# Substitutions in a helical minibinder against Cmr5

The site on Cmr5, a bacterial protein associated with the CRISPR type III-B/RAMP module, poses a mixed chemical problem. Its helices present methionine, phenylalanine and small residues among amides and charged groups, so a binder must cover nonpolar surface while accommodating polar neighbors.

Target: MRTLGQMRSEFALKKVLENQTLKTLKPFSAGAPSMILQNGFGQALAFWAAKGKYEHMALLTVIREWFNKNGNDFFKSNTLEEFMIKISESSQQDYFEAQQETMHLLEWVKRYANAFIKDIQKEEA

Starting design: SASAALEGLRQIRRKFREEYNQFAKELGADEDDEGDFYVEMAFMKKYPGITREFLEALREYVRASQ

The two are predicted to dock like this:
């Protein structure tokens, strides 16, 4: 029997490998959980979308896709814009649960990005 | 309308990027610092209002698109 935690870890690995060539995702994913904790969940997502660099949009897409597969039906969405508004309009309980779930997911993304997204490994013959 | 809301959203995003880039320059950040954790964290703490403006514009766009 697979737990939610096992499915989350497997999903995060798949998404990191799909984004393996996006080098900026590695340092961004390392700080992303702290941005949520220190600035608020909705604020962090909004900041990432407003700035809109490739690593921001990639991580937002990973989060939305996870909620579409395994999240509360309320958070299912057809666009990132819709997803972000559903977060901002959710009940206090749904918002807290979404934040916690996102934090669990992003810790796996951070770990796998550190392991599999490499800086240039030049000069090693 | 959805068109007007989308234009509003684009305008707020442009304002956000201009303010962010000016802030990063004032801190002496290099262009290589794109996505620099410290610059982003400092900006979010100092200027939380612009992110809220973006969310408000985004909400209007989603509403107008339904």
């Amino acid at each position: 029997m697979r737990t939610l935690g096992q499915m989350r870890s497997e999903f995060a690995l798949k998404k990191v490998l799909e984004n393996q060539t996006l080098k900026t995702l590695k340092p961004f994913s390392a700080g992303a959980p702290s941005m949520i904790l220190q600035n608020g969940f909705g604020q962090a997502l909004a900041f990432w979308a407003a700035k809109g660099k490739y690593e921001h949009m990639a991580l937002l897409t990973v989060i939305r896709e996870w909620f579409n597969k395994n999240g509360n039906d309320f958070f299912k969405s057809n666009t990132l814009e819709e997803f972000m508004i559903k977060i901002s309009e959710s009940s206090q309980q749904d918002y807290f649960e979404a934040q916690q779930e996102t934090m669990h997911l992003l810790e796996w993304v951070k770990r796998y990005a550190n392991a599999f997204i490499k800086d240039i490994q030049k000069e090693e013959a | 309308s959805a068109s007007a809301a989308l234009e509003g959203l684009r305008q707020i995003r442009r304002k956000f990027r201009e303010e962010y880039n000016q802030f990063a320059k004032e801190l002496g950040a290099d262009e290589d610092d794109e996505g620099d954790f410290y610059v982003e964290m400092a900006f979010m703490k100092k200027y939380p209002g612009i992110t809220r403006e973006f969310l408000e514009a985004l909400r209007e766009y989603v509403r107008a698109s339904q």

All structures and binding effects described here are computed, not measured. The starting design is a 66-residue minibinder with three helices at the interface. Each trial modifies the working design, meaning the best one so far, and is compared with it.

## 1. R13L, E34K and L55F

R13L, E34K and L55F together are flagged for a predicted affinity loss. In helix 1, binder Leu13 rests against target Ala50 but cannot keep the hydrogen bond from Arg13 to the Ala49 backbone. Binder Arg17 also loses its backbone bond to target Lys51. In helix 3, Phe55 extends beyond target Ala46 to Gly42, Met84 and Ser88, while loop position 34 stays unengaged. Broader nonpolar contact does not rescue this combination, and no single cause is isolated.

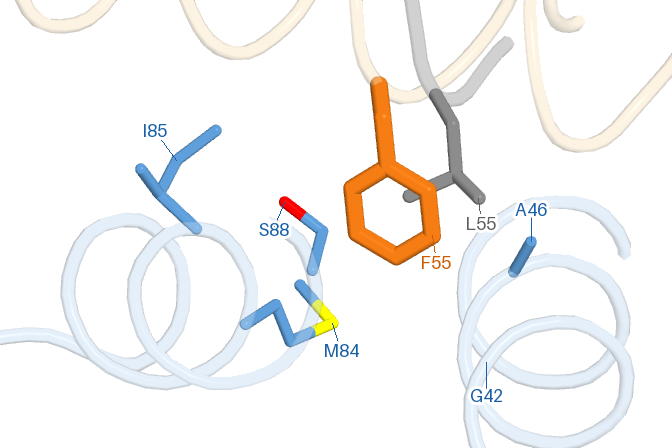
L55F near target Gly42, Ala46, Met84, Ile85 and Ser88, with the old side chain gray, the new one orange and target residues blue. Each close-up shows one of several predicted models, with close polar atoms joined by dashes; only those that persist from model to model count as bonds in the text.

## 2. Y61K

Introducing Y61K brings a large decline in predicted binding. Binder Tyr61, in helix 3, lies against target Glu81. Lysine might seem a natural partner for that carboxylate, yet the variant cannot be placed reliably on the target. The ring may support local packing, but its modest contact does not explain so large an effect.

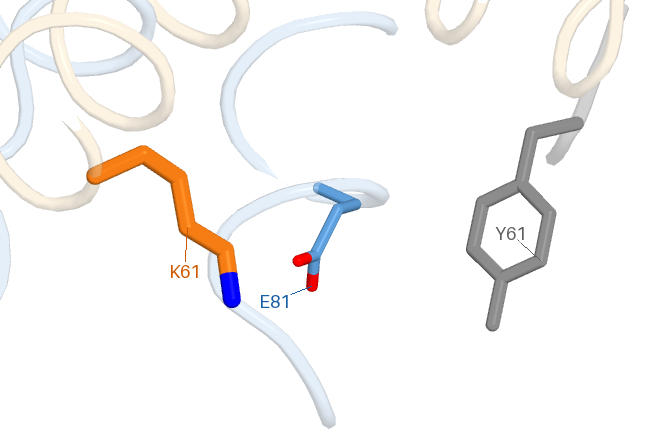
Y61K beside target Glu81, with the variant laid onto the earlier design's pose.

## 3. F37N

Per the model, F37N probably impairs recognition of the target. Binder Phe37, in helix 2, covers target Gly31, Ser34 and Met35. Asn37 keeps Gly31 and Met35 and hydrogen-bonds to the Pro27 backbone, while binder Thr51 and Arg59 rearrange their contacts. The new bond may not repay the cost of placing a polar amide on this largely nonpolar patch.

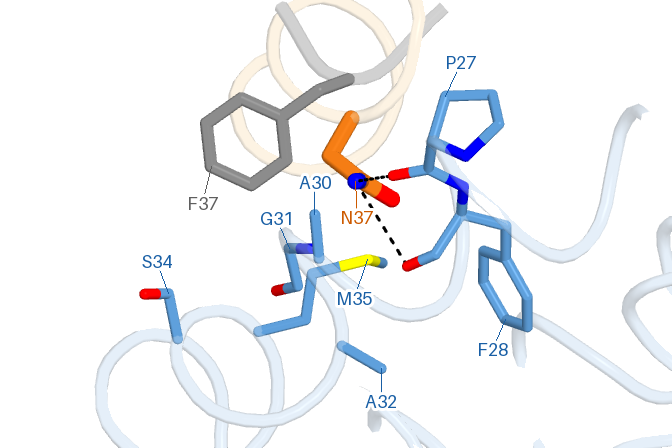
F37N with target residues including Pro27, Gly31, Ser34 and Met35.

## 4. T51I

Here T51I raises predicted binding and enters the working design. Binder Thr51, in helix 3, contacts target Gln43 and Ala46. Isoleucine keeps both and also reaches Phe47. Both side chains are β-branched, so the gain plausibly comes from exchanging a hydroxyl for more hydrocarbon beside the target's aromatic ring.

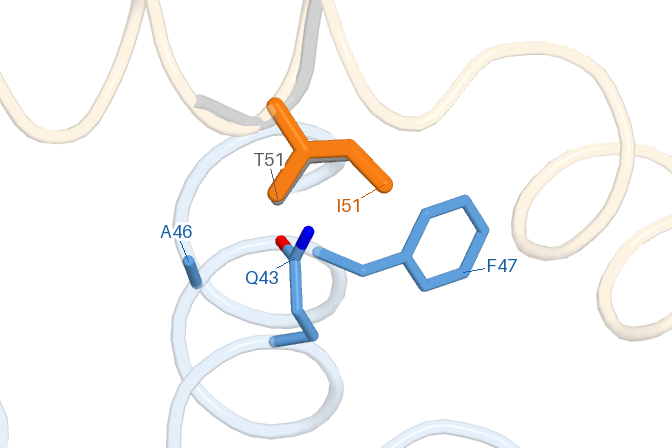
T51I with target Gln43, Ala46 and Phe47.

## 5. Y20F, F37Y and V62N

The combination of Y20F, F37Y and V62N is flagged for a large predicted affinity loss. Binder Phe20, in helix 1, still meets target Phe47 and Lys51 but lacks the hydroxyl that bonded to Lys51. Tyr37 loses target Ser34. In helix 3, Asn62 keeps target Ile85 and trades Glu81 for Glu89. Adding polar groups beside Met35 and Ile85 may be costly, though the three effects cannot be separated.

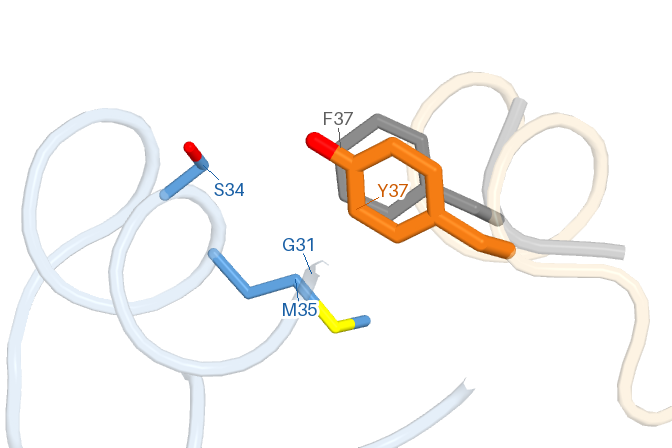
F37Y with target Gly31, Ser34 and Met35.

## 6. R13V

Introducing R13V produces no clear shift in predicted binding, and the working design stands. Binder Arg13 donates hydrogen bonds to the backbone of target Ala49 and Ala50, whereas valine only grazes Ala50. Binder Arg17 picks up a bond to the Ala50 backbone, which may compensate.

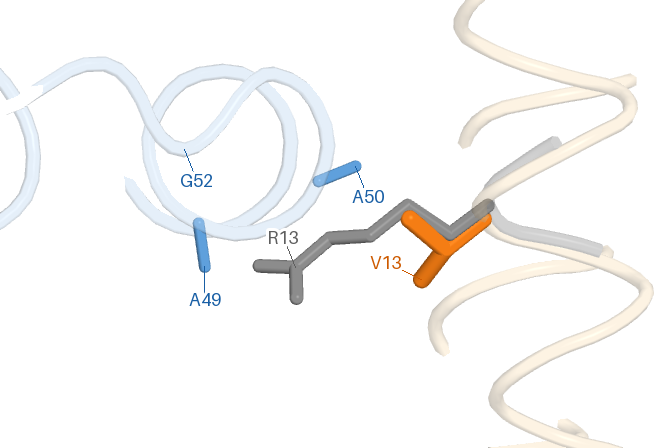
R13V with target Ala49, Ala50 and Gly52.

## 7. R13Q, R17Q and L55A

Per the model, R13Q, R17Q and L55A together probably enhance recognition, and all three are carried forward. Binder Gln13 preserves the backbone bonds to target Ala49 and Ala50 and also nestles against Ala50. Gln17 bonds to the Ala50 backbone as well as that of Lys51. Neutral amides may suit this stretch because they donate hydrogen bonds without bringing positive charge near Lys51.

Binder Ala55 largely gives up the leucine's contact with target Ala46. Elsewhere, binder Arg59 gains contact with target Ile85, Tyr20 loses its bond to Lys51, and Tyr61 leaves Glu81. The improvement belongs to the set as a whole.

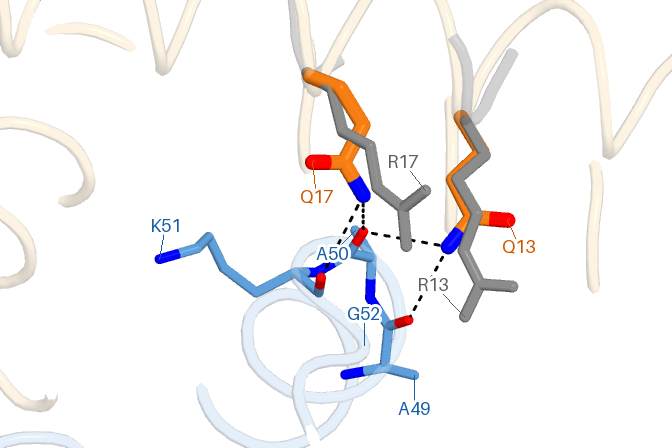
R13Q and R17Q with target Ala49, Ala50, Lys51 and Gly52.

## 8. E40W, R52E and L58V

Here E40W, R52E and L58V sharply lower predicted binding, leaving no dependable model of the complex. In the working design, binder Glu40 in helix 2 contacts target Met35 and Phe47, forms a salt bridge with Lys51 and hydrogen-bonds to His56. In helix 3, Leu58 lies against target Glu81, Met84 and Ile85, and Arg52 only brushes Gln43. Tryptophan could crowd its site and valine could leave a gap, but neither idea is tested alone.

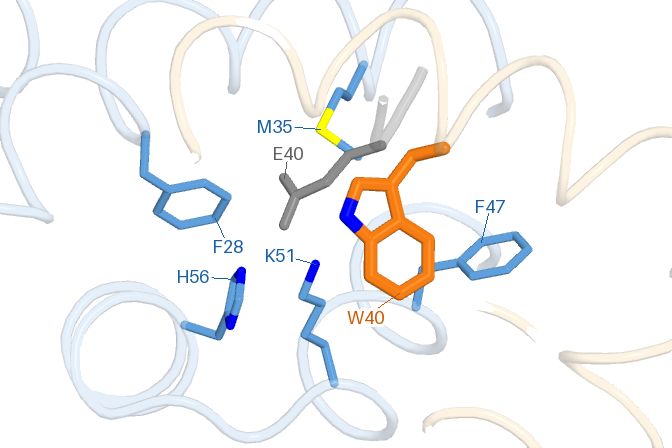
E40W with target Phe28, Met35, Phe47, Lys51 and His56.

## 9. F37T

F37T is flagged as roughly neutral for predicted affinity and is not adopted. Binder Thr37 keeps target Gly31 and Met35 and exchanges Ser34 for Phe28. Nearby, binder Gly35 forms a backbone hydrogen bond with Phe28, while Glu40 and Met44 lose contact with target Met35. A ring thus appears dispensable. Threonine's methyl group and the adjusted loop may supply what asparagine does not.

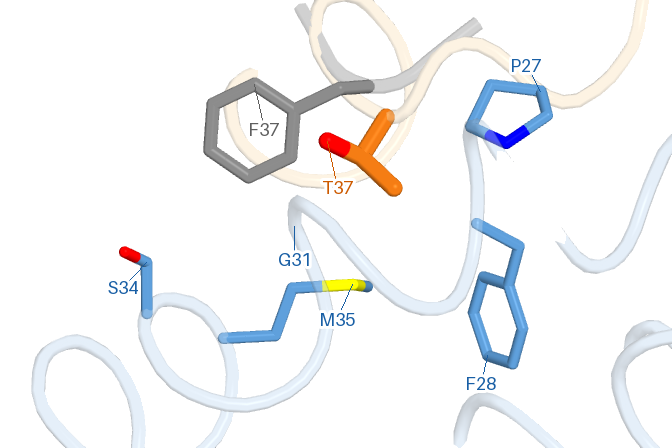
F37T with target Pro27, Phe28, Gly31, Ser34 and Met35.

## 10. E31D

Introducing E31D leaves predicted binding essentially unshifted, so Glu31 stays. This binder loop residue makes only glancing contact with target Lys53, and the shorter aspartate has no persistent partner. That contact appears to contribute little.

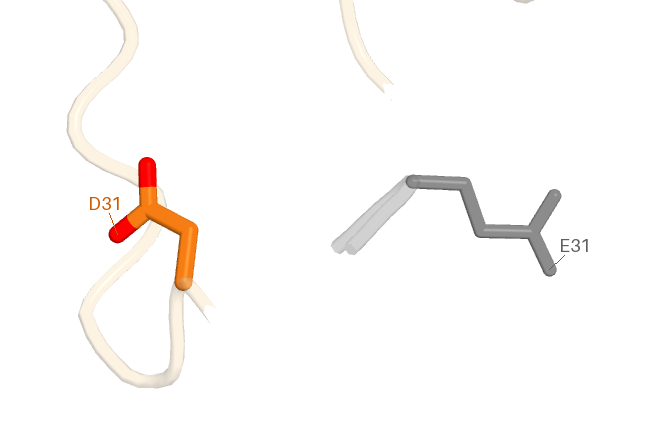
E31D, with the old binder laid onto the new pose and no target residue close enough to draw.

## 11. R63K

Per the model, R63K probably leaves recognition intact, and the working design is unchanged. Neither side chain at this helix 3 position engages the target consistently, and the substitution conserves charge.

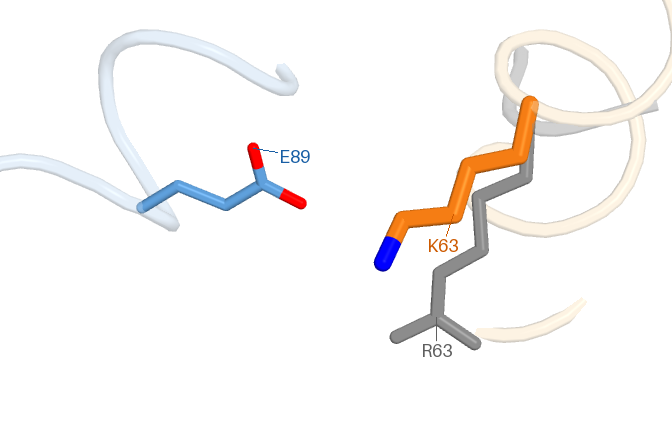
R63K with target Glu89.

## 12. F37T, R52Q and R59Y

Here F37T, R52Q and R59Y keep predicted binding steady and are not retained. Binder Thr37 again reaches target Phe28, accompanied by the Gly35 backbone bond. Gln52, like arginine, only skims target Gln43. Tyr59 maintains contact with target Ile85 but forfeits the salt bridge to Glu89, suggesting that this ion pair is dispensable in this combination.

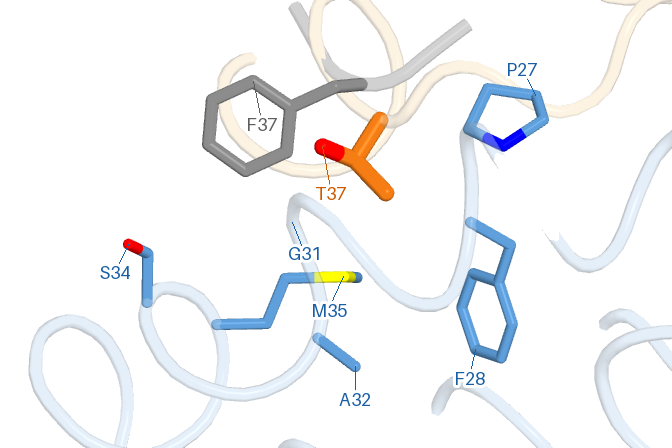
F37T with target residues including Phe28, Gly31, Ser34 and Met35.

## 13. M41K

M41K is flagged for a predicted affinity loss. Binder Met41, in helix 2, lies against target Met35 and Gln38. Lysine retains Met35 and hydrogen-bonds to Ser34, but loses Gln38, and binder Phe37 loses its own contact with Ser34. The likely cost is partial burial of a charge with only a neutral partner.

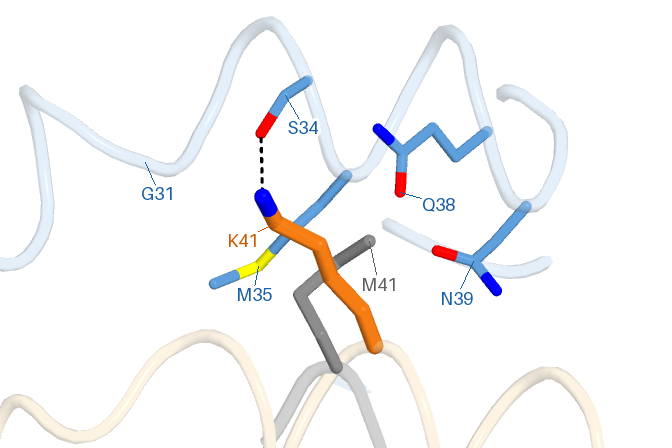
M41K with target Gly31, Ser34, Met35, Gln38 and Asn39.

## 14. E40M

Introducing E40M gives no appreciable shift in predicted binding, and Glu40 remains. Binder Met40 keeps the contacts with target Met35 and Phe47 while giving up both polar links, to Lys51 and His56. Those links may do little more than offset the cost of desolvating a carboxylate. Losing them is therefore unlikely to explain trial 8 by itself.

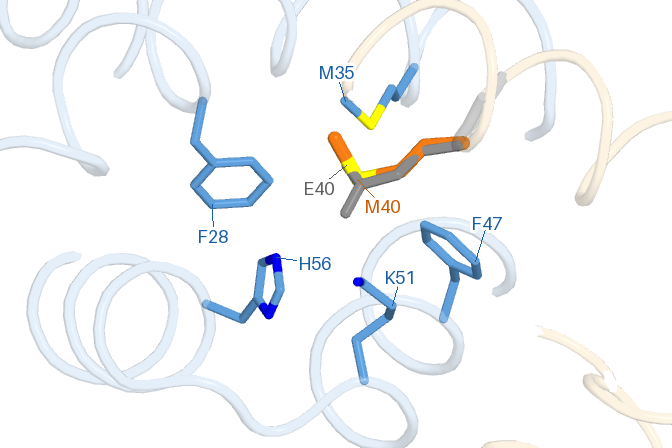
E40M with target Phe28, Met35, Phe47, Lys51 and His56.

## 15. Q11E, F16V and D33K

Per the model, Q11E, F16V and D33K together probably leave recognition intact, and none is adopted. In helix 1, binder Val16 keeps target Ala50 but loses the phenylalanine's contacts with Phe47 and Lys51. Position 11 remains unengaged, and loop position 33 loses a marginal contact with target Lys122. Binder Met41 gains a backbone bond to target Asn39 and Tyr61 returns to Glu81, which may offset the lost packing.

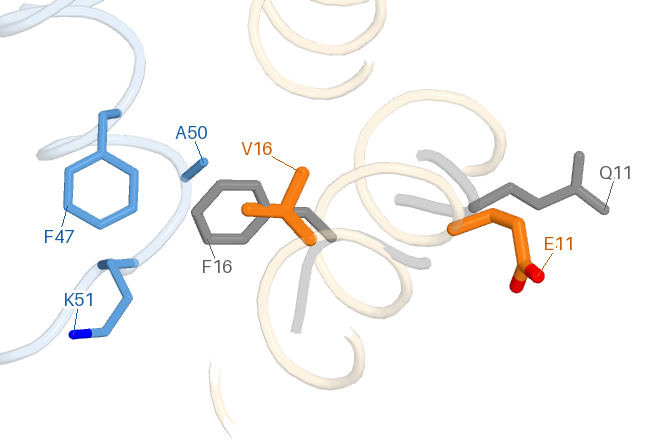
F16V and Q11E with target Phe47, Ala50 and Lys51.

## 16. Y20E, F37L and I51R

Here Y20E, F37L and I51R greatly lower predicted binding, and the model finds no reliable binding arrangement. Binder Tyr20 and Ile51 both contact target Phe47 in the working design, so charging both plausibly disrupts the nonpolar center of the interface. Any contribution from Leu37, at the Gly31 and Met35 patch, is unresolved.

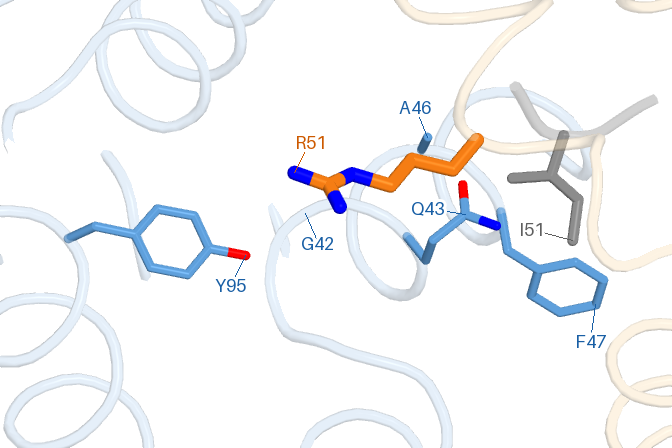
I51R with target Gly42, Gln43, Ala46, Phe47 and Tyr95, with the variant laid onto the earlier design's pose.

## The final design

The best design emerges from trial 7 and carries R13Q, R17Q, T51I and L55A. Its predicted binding is far better than that of the starting design, and its interface is modelled with confidence.

Final design: SASAALEGLRQIQRKFQEEYNQFAKELGADEDDEGDFYVEMAFMKKYPGIIREFAEALREYVRASQ

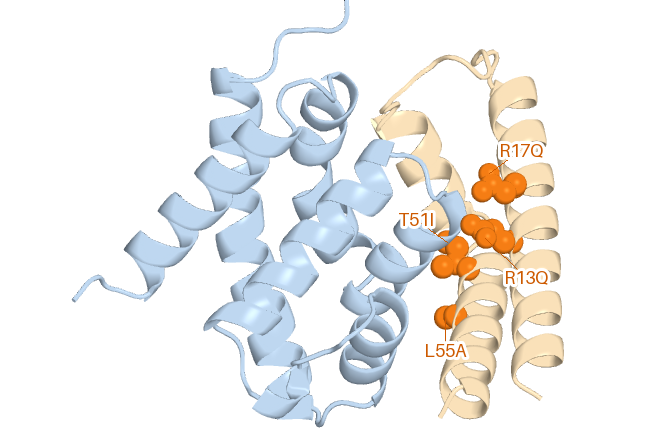
The final complex, with the target pale blue, the binder pale orange and side chains that differ from the start as orange spheres.

## What the predictions favor

The predictions favor nonpolar coverage of target Phe47 and Met35. Binder Phe16, Tyr20, Phe43, Met44 and Ile51 surround Phe47, and isoleucine at 51 is the one gain traced to a single substitution. Beside Met35, position 41 prefers methionine to lysine, position 37 accepts phenylalanine or threonine, and position 40 accepts glutamate or methionine.

Along the backbone of target Ala49 to Lys51, the favored design uses neutral glutamine donors at binder positions 13 and 17, together with a small alanine at 55. Binder Phe54 covers target Ala49 and Ala50, while Leu58 and Val62 cover Ile85, although these residues are not tested individually.

The predictions argue against asparagine at 37 and lysine at 41 or 61. Less certainly, because they are tested only in combination, they caution against tryptophan at 40, charges at 20 and 51, and shorter or polar side chains at 58 and 62. Individual salt bridges appear replaceable, and an added hydrogen bond is a poor reason to give up nonpolar packing on this target.